The starting design was a 68-residue minibinder modelled against a thioesterase from unclassified Gammaproteobacteria.

Target sequence: MGDPRTDLQNKIRGAIPISEAMQFSIEELGPLSIMVRAPLAPNVNIHGTGFAGSIYSIAVLAGWGLSMHIMDQLDMNGELVVSRAEIKYRAPVTGSIECRAVVGDAESREFQDNFNDTGKGRLSLTIEVGDAPQAVLSGTFYAVAKS

Starting binder sequence: EVPILKIPPKPDGEWTLRIDQDVENPEGGLVKVTLSNGDQSDTLSAKRNEENYHRLLIAIFFALLYII

Structure prediction before any mutation:
């Protein structure tokens, strides 16, 4: 029994152990939304700003985590992978790395319907990093049904 | 030969990193990486079951060291 944020956070860290080094936390988790934060210090580049690899990884983890969370809520039993990710780095991240994603009701329903009808579903989301935002990741998350 | 992304250091351009993978062929699928800055871009690809796949991953890591 527990907080869905803590459960999802532990699931991600268990599945991707290197993610523990980034010290990410799921700060907000709604039915169709997520906010993931990580401190700057373990994620700095050689210039003292956010490392592009950490920014990408934490943004993808936010999208992947939200996609998994949606699948769990909809009782979708499948494997989830990232089929496409495109990140634009617009400005340096000088504070905490804060990644936000939301999914619309229609997109979530289509994801579920396609998965139920064909055994495959795609969920496309945008993850914004920082308030500006300083970076934007567009990701496609692909689910394939298990037996 | 070492596959590398040939990305000029342009601090005034917006950096874009794009990764595509063939999710329907998980053992031998093609992975393609495109790095761009403004109108300049470079693309590398490798299949997951080929020796040069690890070099693709290393090339991505080094490219990321220079994005601010």
């Amino acid at each position: 029994m527990g907080d869905p944020r803590t459960d999802l956070q532990n699931k991600i860290r268990g599945a991707i152990p290197i993610s523990e080094a980034m010290q990410f936390s799921i700060e907000e988790l709604g039915p169709l939304s997520i906010m993931v934060r990580a401190p700057l210090a373990p994620n700095v580049n050689i210039h003292g700003t956010g490392f592009a690899g950490s920014i990408y990884s934490i943004a993808v983890l936010a999208g992947w985590g939200l996609s998994m969370h949606i699948m769990d809520q909809l009782d979708m039993n499948g494997e989830l992978v990232v089929s496409r990710a495109e990140i634009k780095y617009r400005a340096p991240v000088t504070g905490s790395i804060e990644c936000r994603a939301v999914v619309g009701d229609a997109e979530s329903r289509e994801f579920q319907d396609n998965f139920n009808d064909t055994g495959k579903g795609r969920l496309s989301l945008t993850i914004e990093v920082g308030d500006a935002p300083q970076a934007v990741l567009s990701g496609t998350f692909y689910a394939v049904a298990k037996s | 030969e070492v596959p590398i992304l040939k990305i000029p250091p342009k601090p005034d351009g917006e950096w874009t990193l794009r990764i595509d993978q063939d999710v329907e062929n998980p053992e031998g699928g093609l992975v393609k990486v495109t790095l761009s800055n403004g109108d300049q871009s470079d693309t590398l690809s490798a299949k997951r079951n080929e020796e040069n796949y690890h070099r693709l991953l290393i090339a991505i890591f080094f490219a990321l060291l220079y994005i601010i």

The binder's first strand lay along a target strand, with Trp15, Leu17, Ile19 and Gln21 forming backbone hydrogen bonds to the target's Tyr89, Ile87, Ala85 and Ser83, respectively. At one end, binder Glu14 formed a salt bridge with target Arg90; at the other, binder Val23 and Glu24 met target Tyr142. Near the binder's C-terminus, Leu64 rested on the target's Phe51, Ala52 and Gly53, Ile67 on Ala52 and Tyr89, and Ile68 on His47. All structures and effects described here were computed, not measured.

## Trial 1: Glutamate 24 to serine

With glutamate 24 changed to serine, the complex was predicted to hold together as before. The short serine lost the salt bridge to target Lys120 and the hydrogen bond to Tyr142, and binder Val23 also left Tyr142. These interactions appeared dispensable, but the starting design remained the running best.

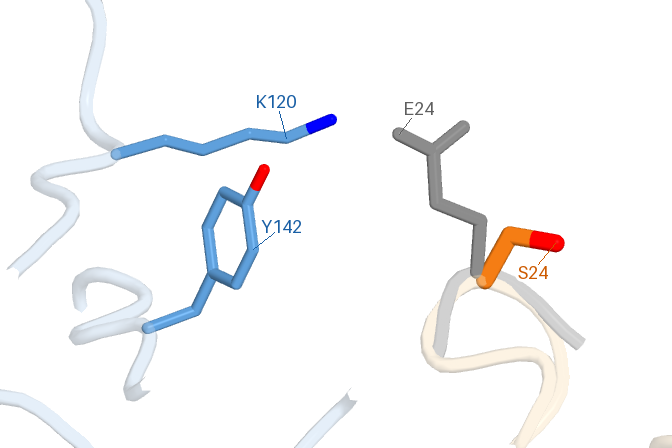
Glutamate 24 to serine beside target Lys120 and Tyr142, with the old side chain gray, the new one orange and target residues blue. These views use one predicted model apiece and draw its polar contacts as dashes; a bond that most other predictions lack is treated as absent in the text.

## Trial 2: Histidine 54 to tyrosine

With histidine 54 mutated to tyrosine, the binder's predicted grip on the target was about the same. Neither ring made steady contact with the target from this position in the binder's helix, and histidine stayed.

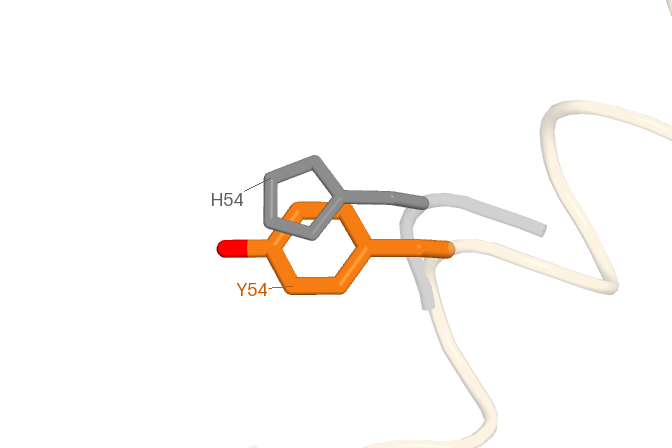
Histidine 54 to tyrosine, with no target residue close enough to be drawn.

## Trial 3: Arginine 18 to tyrosine

The arginine 18 to tyrosine mutant was expected to bind much as the running best did. Tyrosine still packed against target Arg84 and Glu86, and replaced a close approach of like charges with a hydrogen bond to Arg84. That seemingly favorable exchange brought no clear gain and was not kept.

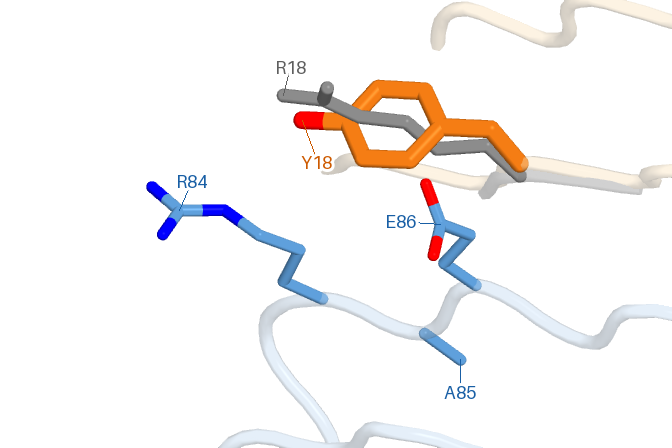
Arginine 18 to tyrosine beside target Arg84, Ala85 and Glu86.

## Trial 4: Isoleucine 68 to histidine

Mutating isoleucine 68 to histidine left the modelled complex about as stable as before. Histidine preserved the packing against target His47 and added a hydrogen bond to it, perhaps of little value at an exposed chain end. Isoleucine was retained.

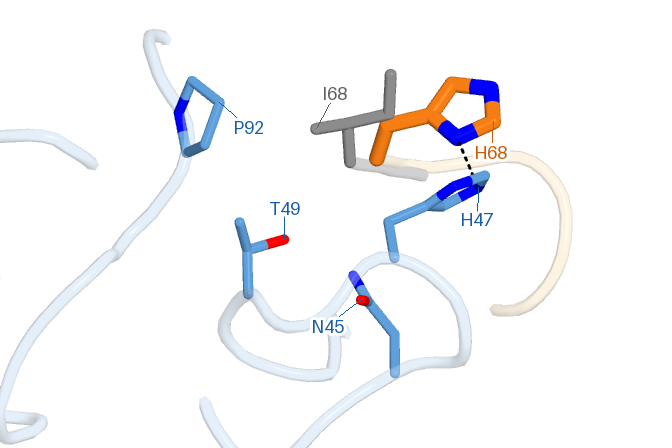
Isoleucine 68 to histidine near target Asn45, His47, Thr49 and Pro92.

## Trial 5: Proline 8 to lysine

With proline 8 changed to lysine, the binder was predicted to grip the target better. Neither residue made steady contact with the target from this loop, so the contacts did not explain the gain. Lys8 was carried forward in the new running best.

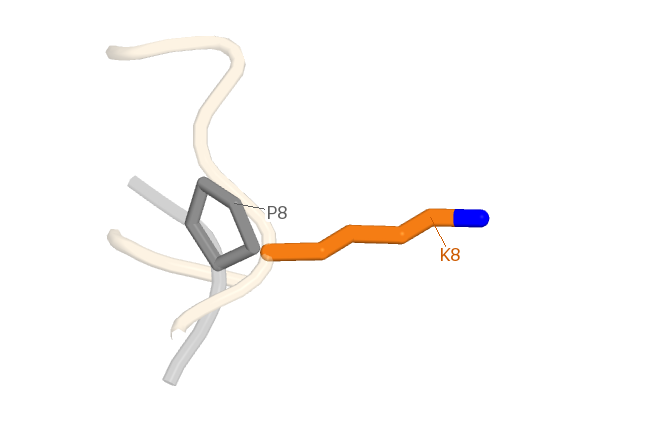
Proline 8 to lysine, with no target residue within drawing range.

## Trial 6: Leucine 64 to phenylalanine

The leucine 64 to phenylalanine mutant was expected to bind far more avidly than the running best. In that design, leucine reached only target Ala52 and Gly53, whereas phenylalanine also packed against Phe51 and Tyr56. Small residues leave room on a helix surface, and the broad ring probably filled it while meeting the aromatic neighbors. Phe64 was adopted.

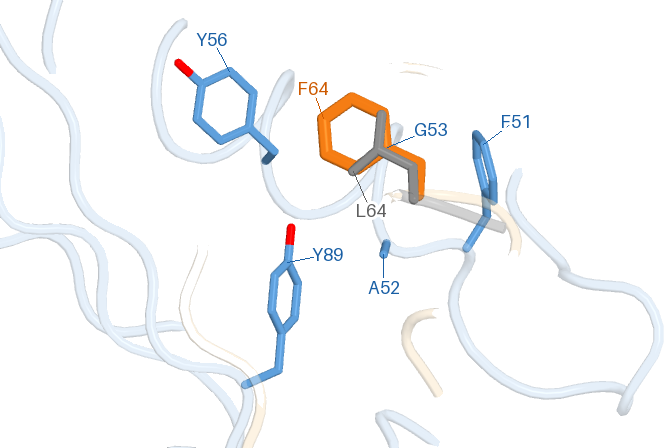
Leucine 64 to phenylalanine among target Phe51, Ala52, Gly53, Tyr56 and Tyr89.

## Trial 7: Leucine 65 to asparagine

Owing to the mutation of leucine 65 to asparagine, the complex weakened in the prediction. Both residues only grazed target Phe51, and binder Glu14 regained a salt bridge to Arg90 that had lapsed in the running best. The cost may have arisen within the binder, since asparagine suits a helix less well. Leucine stayed.

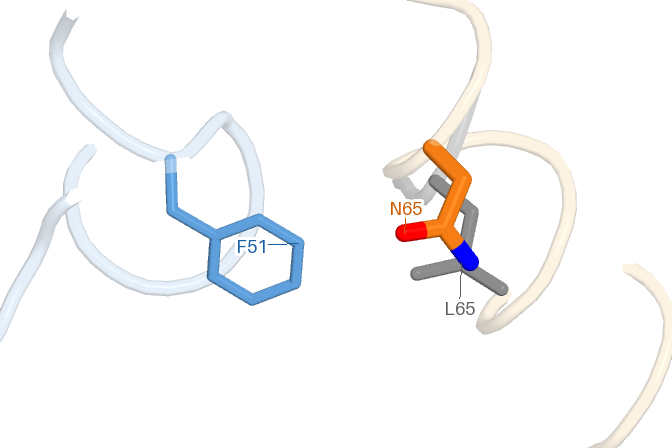
Leucine 65 to asparagine beside target Phe51.

## Trial 8: Phenylalanine 64 to methionine

With phenylalanine 64 changed to methionine, the binder's computed grip was worse. Methionine reached the same target residues, Phe51, Ala52, Gly53 and Tyr56, so reach alone was insufficient. As both leucine and methionine fell short, the site seemed to favor a flat, rigid ring, and Phe64 was retained.

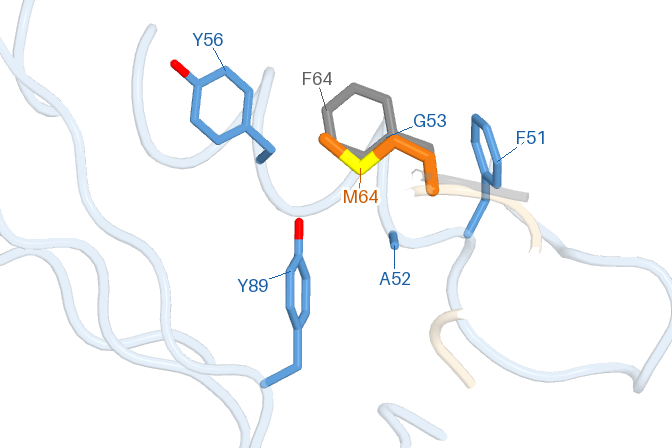
Phenylalanine 64 to methionine among target Phe51, Ala52, Gly53, Tyr56 and Tyr89.

## Trial 9: Valine 23 to alanine

The valine 23 to alanine mutant was predicted to bind about as well as the running best. Alanine lost contact with target Val81 but still met Ser83 and Tyr142, suggesting that valine's extra bulk contributed little. The mutation was not carried forward.

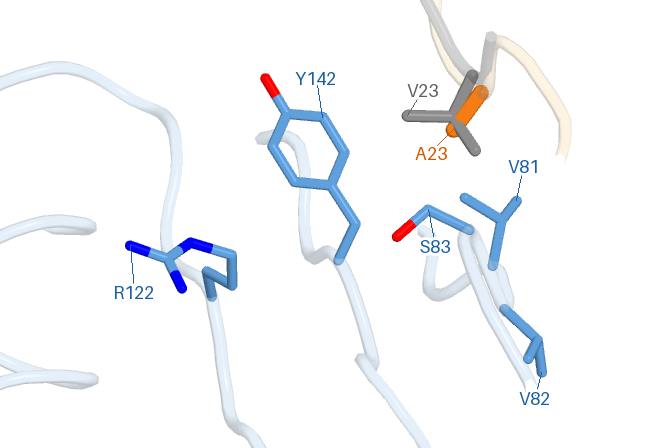
Valine 23 to alanine near target Val81, Val82, Ser83, Arg122 and Tyr142.

## Trial 10: Glutamine 21 to aspartate

Changing glutamine 21 to aspartate weakened the modelled complex. The backbone pairing with target Ser83 survived, but the packing on that residue and the hydrogen bond to the Val82 backbone were lost. Aspartate is shorter and lacks glutamine's amide donor, which probably explained the loss. Glutamine stayed.

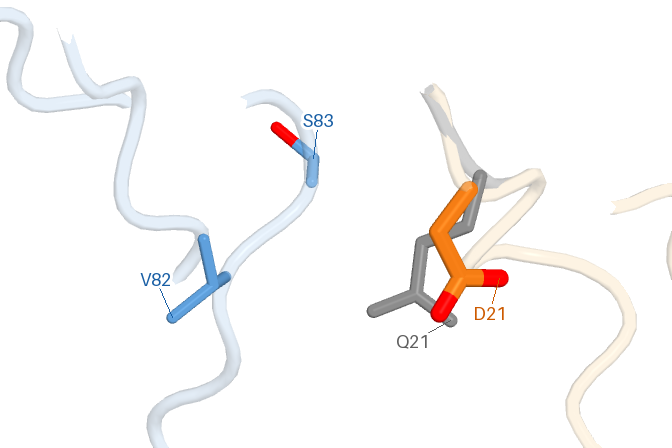
Glutamine 21 to aspartate beside target Val82 and Ser83.

## Trial 11: Glutamate 24 to phenylalanine

With glutamate 24 mutated to phenylalanine, the binder was expected to hold the target less well. The ring packed on target Lys120, Tyr142 and Val144, giving up glutamate's polar bonds, and binder Val23 lost Tyr142. Serine had incurred the same losses without penalty in an earlier design, so the ring's bulk or hydrophobicity was the likelier cause. Glutamate was kept.

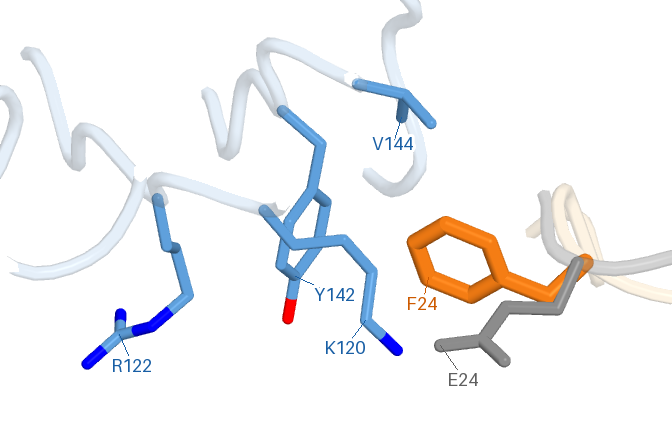
Glutamate 24 to phenylalanine near target Lys120, Arg122, Tyr142 and Val144.

## Trial 12: Isoleucine 68 to valine

The isoleucine 68 to valine mutant was predicted to match the running best in binding. The smaller branched side chain still packed against target His47, apparently well enough. The running best was unchanged.

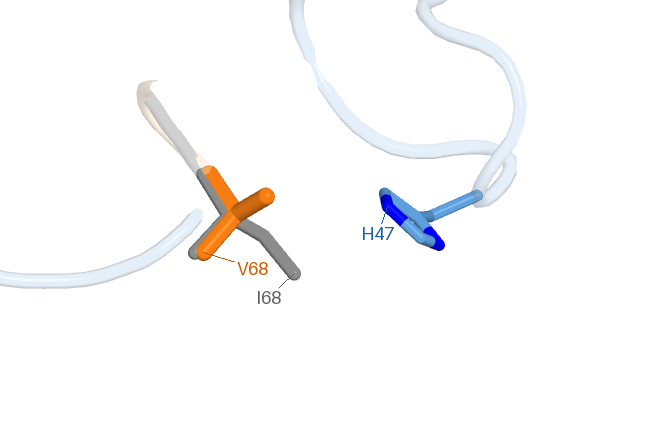
Isoleucine 68 to valine beside target His47.

## Trial 13: Leucine 65 to tyrosine

Owing to the change of leucine 65 to tyrosine, the predicted complex weakened. A glancing contact with target Phe51 gave way to one with Ile46, and binder Glu14 again bridged to Arg90. With both asparagine and tyrosine faring worse, leucine may have served to seat the binder's own helix, and it was retained.

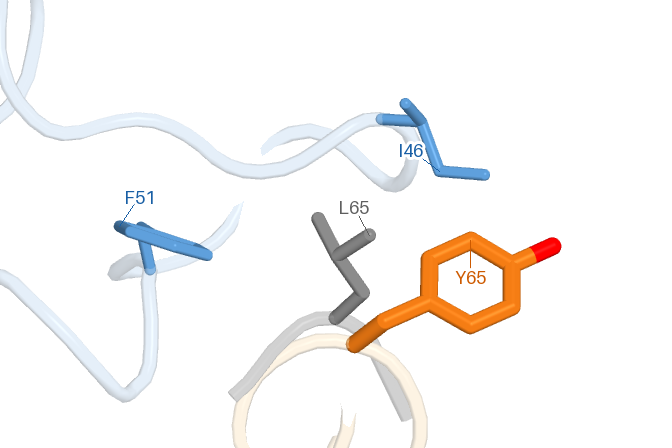
Leucine 65 to tyrosine near target Ile46 and Phe51.

## Trial 14: Isoleucine 68 to glutamine

With isoleucine 68 changed to glutamine, the binder's modelled grip was poorer. Glutamine still packed against target His47, so the contacts offered no clear explanation. Polarity alone was an unlikely cause, given that histidine had been tolerated earlier. Isoleucine stayed.

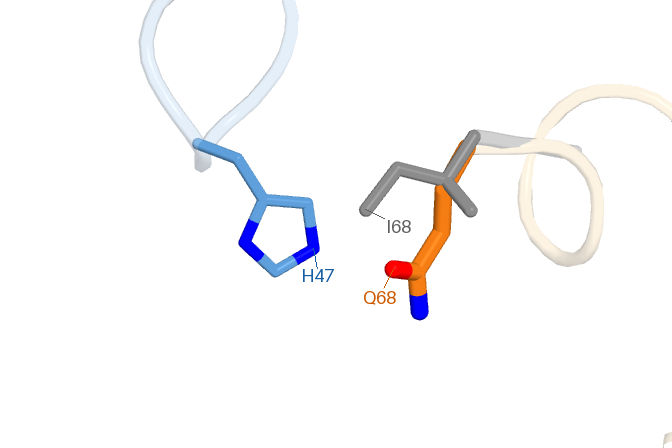
Isoleucine 68 to glutamine beside target His47.

## Trial 15: Threonine 16 to isoleucine

The threonine 16 to isoleucine mutant was expected to bind less avidly than the running best. Both residues packed on target Glu86 and Lys88, and the mutant regained the salt bridge from binder Glu14 to Arg90. Threonine's hydroxyl plausibly suited its charged neighbors better than a purely hydrocarbon side chain, and threonine was kept.

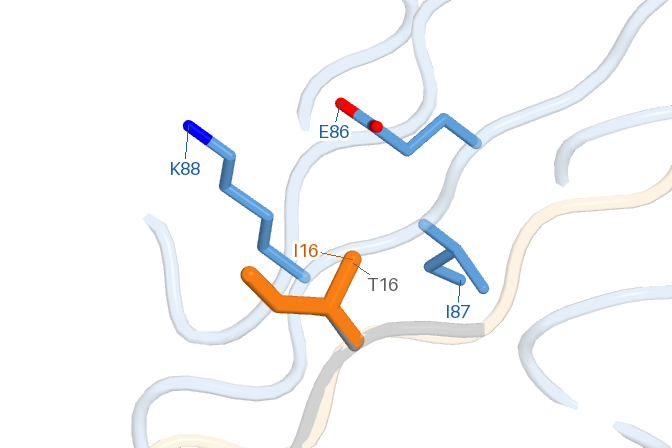
Threonine 16 to isoleucine beside target Glu86, Ile87 and Lys88.

## Trial 16: Glutamate 14 to lysine

Mutating glutamate 14 to lysine greatly weakened the predicted complex. Glutamate had only brushed target Lys88, Tyr89 and Arg90, whereas lysine packed against Arg90. Repulsion from this basic patch was the likely cause, and a new backbone hydrogen bond between binder Ile68 and target Thr49 did not compensate. The mutation was discarded.

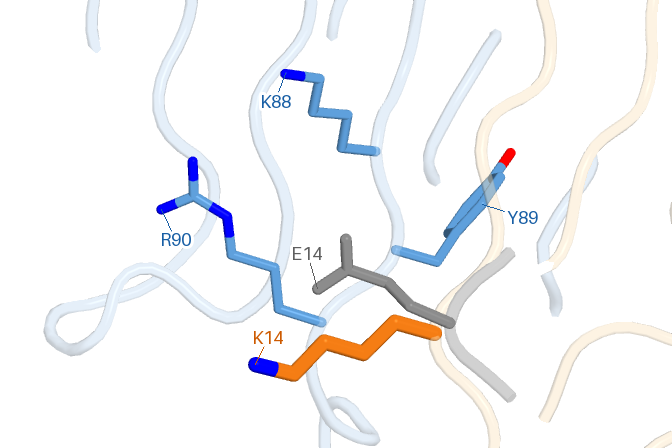
Glutamate 14 to lysine near target Lys88, Tyr89 and Arg90.

## Trial 17: Aspartate 20 to glutamate

With aspartate 20 changed to glutamate, the binder was predicted to grip the target better. Glutamate still packed on target Arg84 but lost the salt bridge, and binder Ile68 no longer packed on His47. The contacts thus did not explain the gain, although glutamate generally suits a strand better than aspartate. Glu20 was adopted.

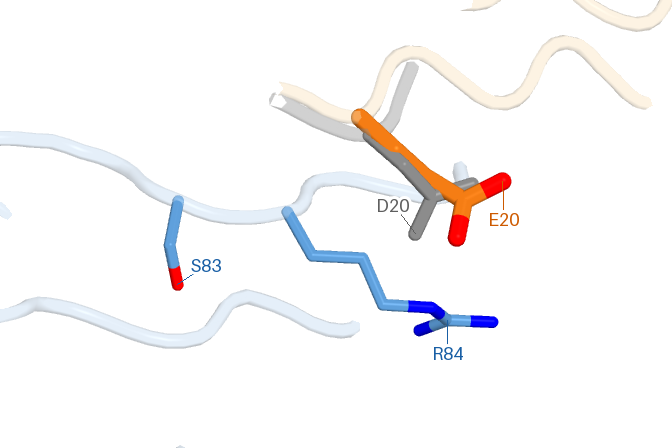
Aspartate 20 to glutamate beside target Ser83 and Arg84.

## The final design and the target's preferences

The best design overall combined proline 8 to lysine, leucine 64 to phenylalanine and aspartate 20 to glutamate. It was predicted to bind far better than the starting design, with a confidently modelled interface.

Final binder sequence: EVPILKIKPKPDGEWTLRIEQDVENPEGGLVKVTLSNGDQSDTLSAKRNEENYHRLLIAIFFAFLYII

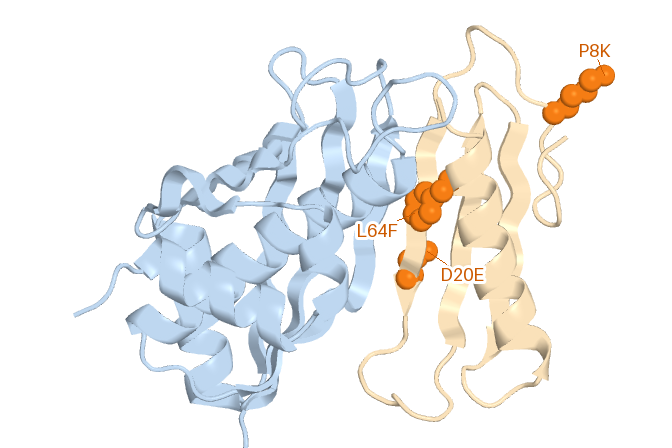
The final complex, with the target pale blue, the binder pale orange and the side chains that differ from the start as orange spheres.

The predictions favored a binder that paired its backbone with the target strand from Ser83 to Tyr89 and covered the helix surface at Phe51, Ala52, Gly53 and Tyr56. An aromatic ring at binder position 64 served that surface best, flanked in the final model by Ile19 on target Tyr56 and Ile67 on Ala52 and Tyr89. Along the binder strand, they favored threonine at 16 between target Glu86 and Lys88, glutamate at 20 against Arg84, and glutamine at 21 to reach the Val82 backbone. Away from the main contacts, lysine was preferred at 8 and leucine at 65.

Above all, the predictions argued against positive charge at binder position 14, beside target Lys88 and Arg90. They also disfavored isoleucine at 16, aspartate at 21, phenylalanine at 24 and glutamine at 68, while tolerating smaller residues at 23 and 24. An added hydrogen bond or salt bridge was not, by itself, a reliable sign of stronger predicted binding.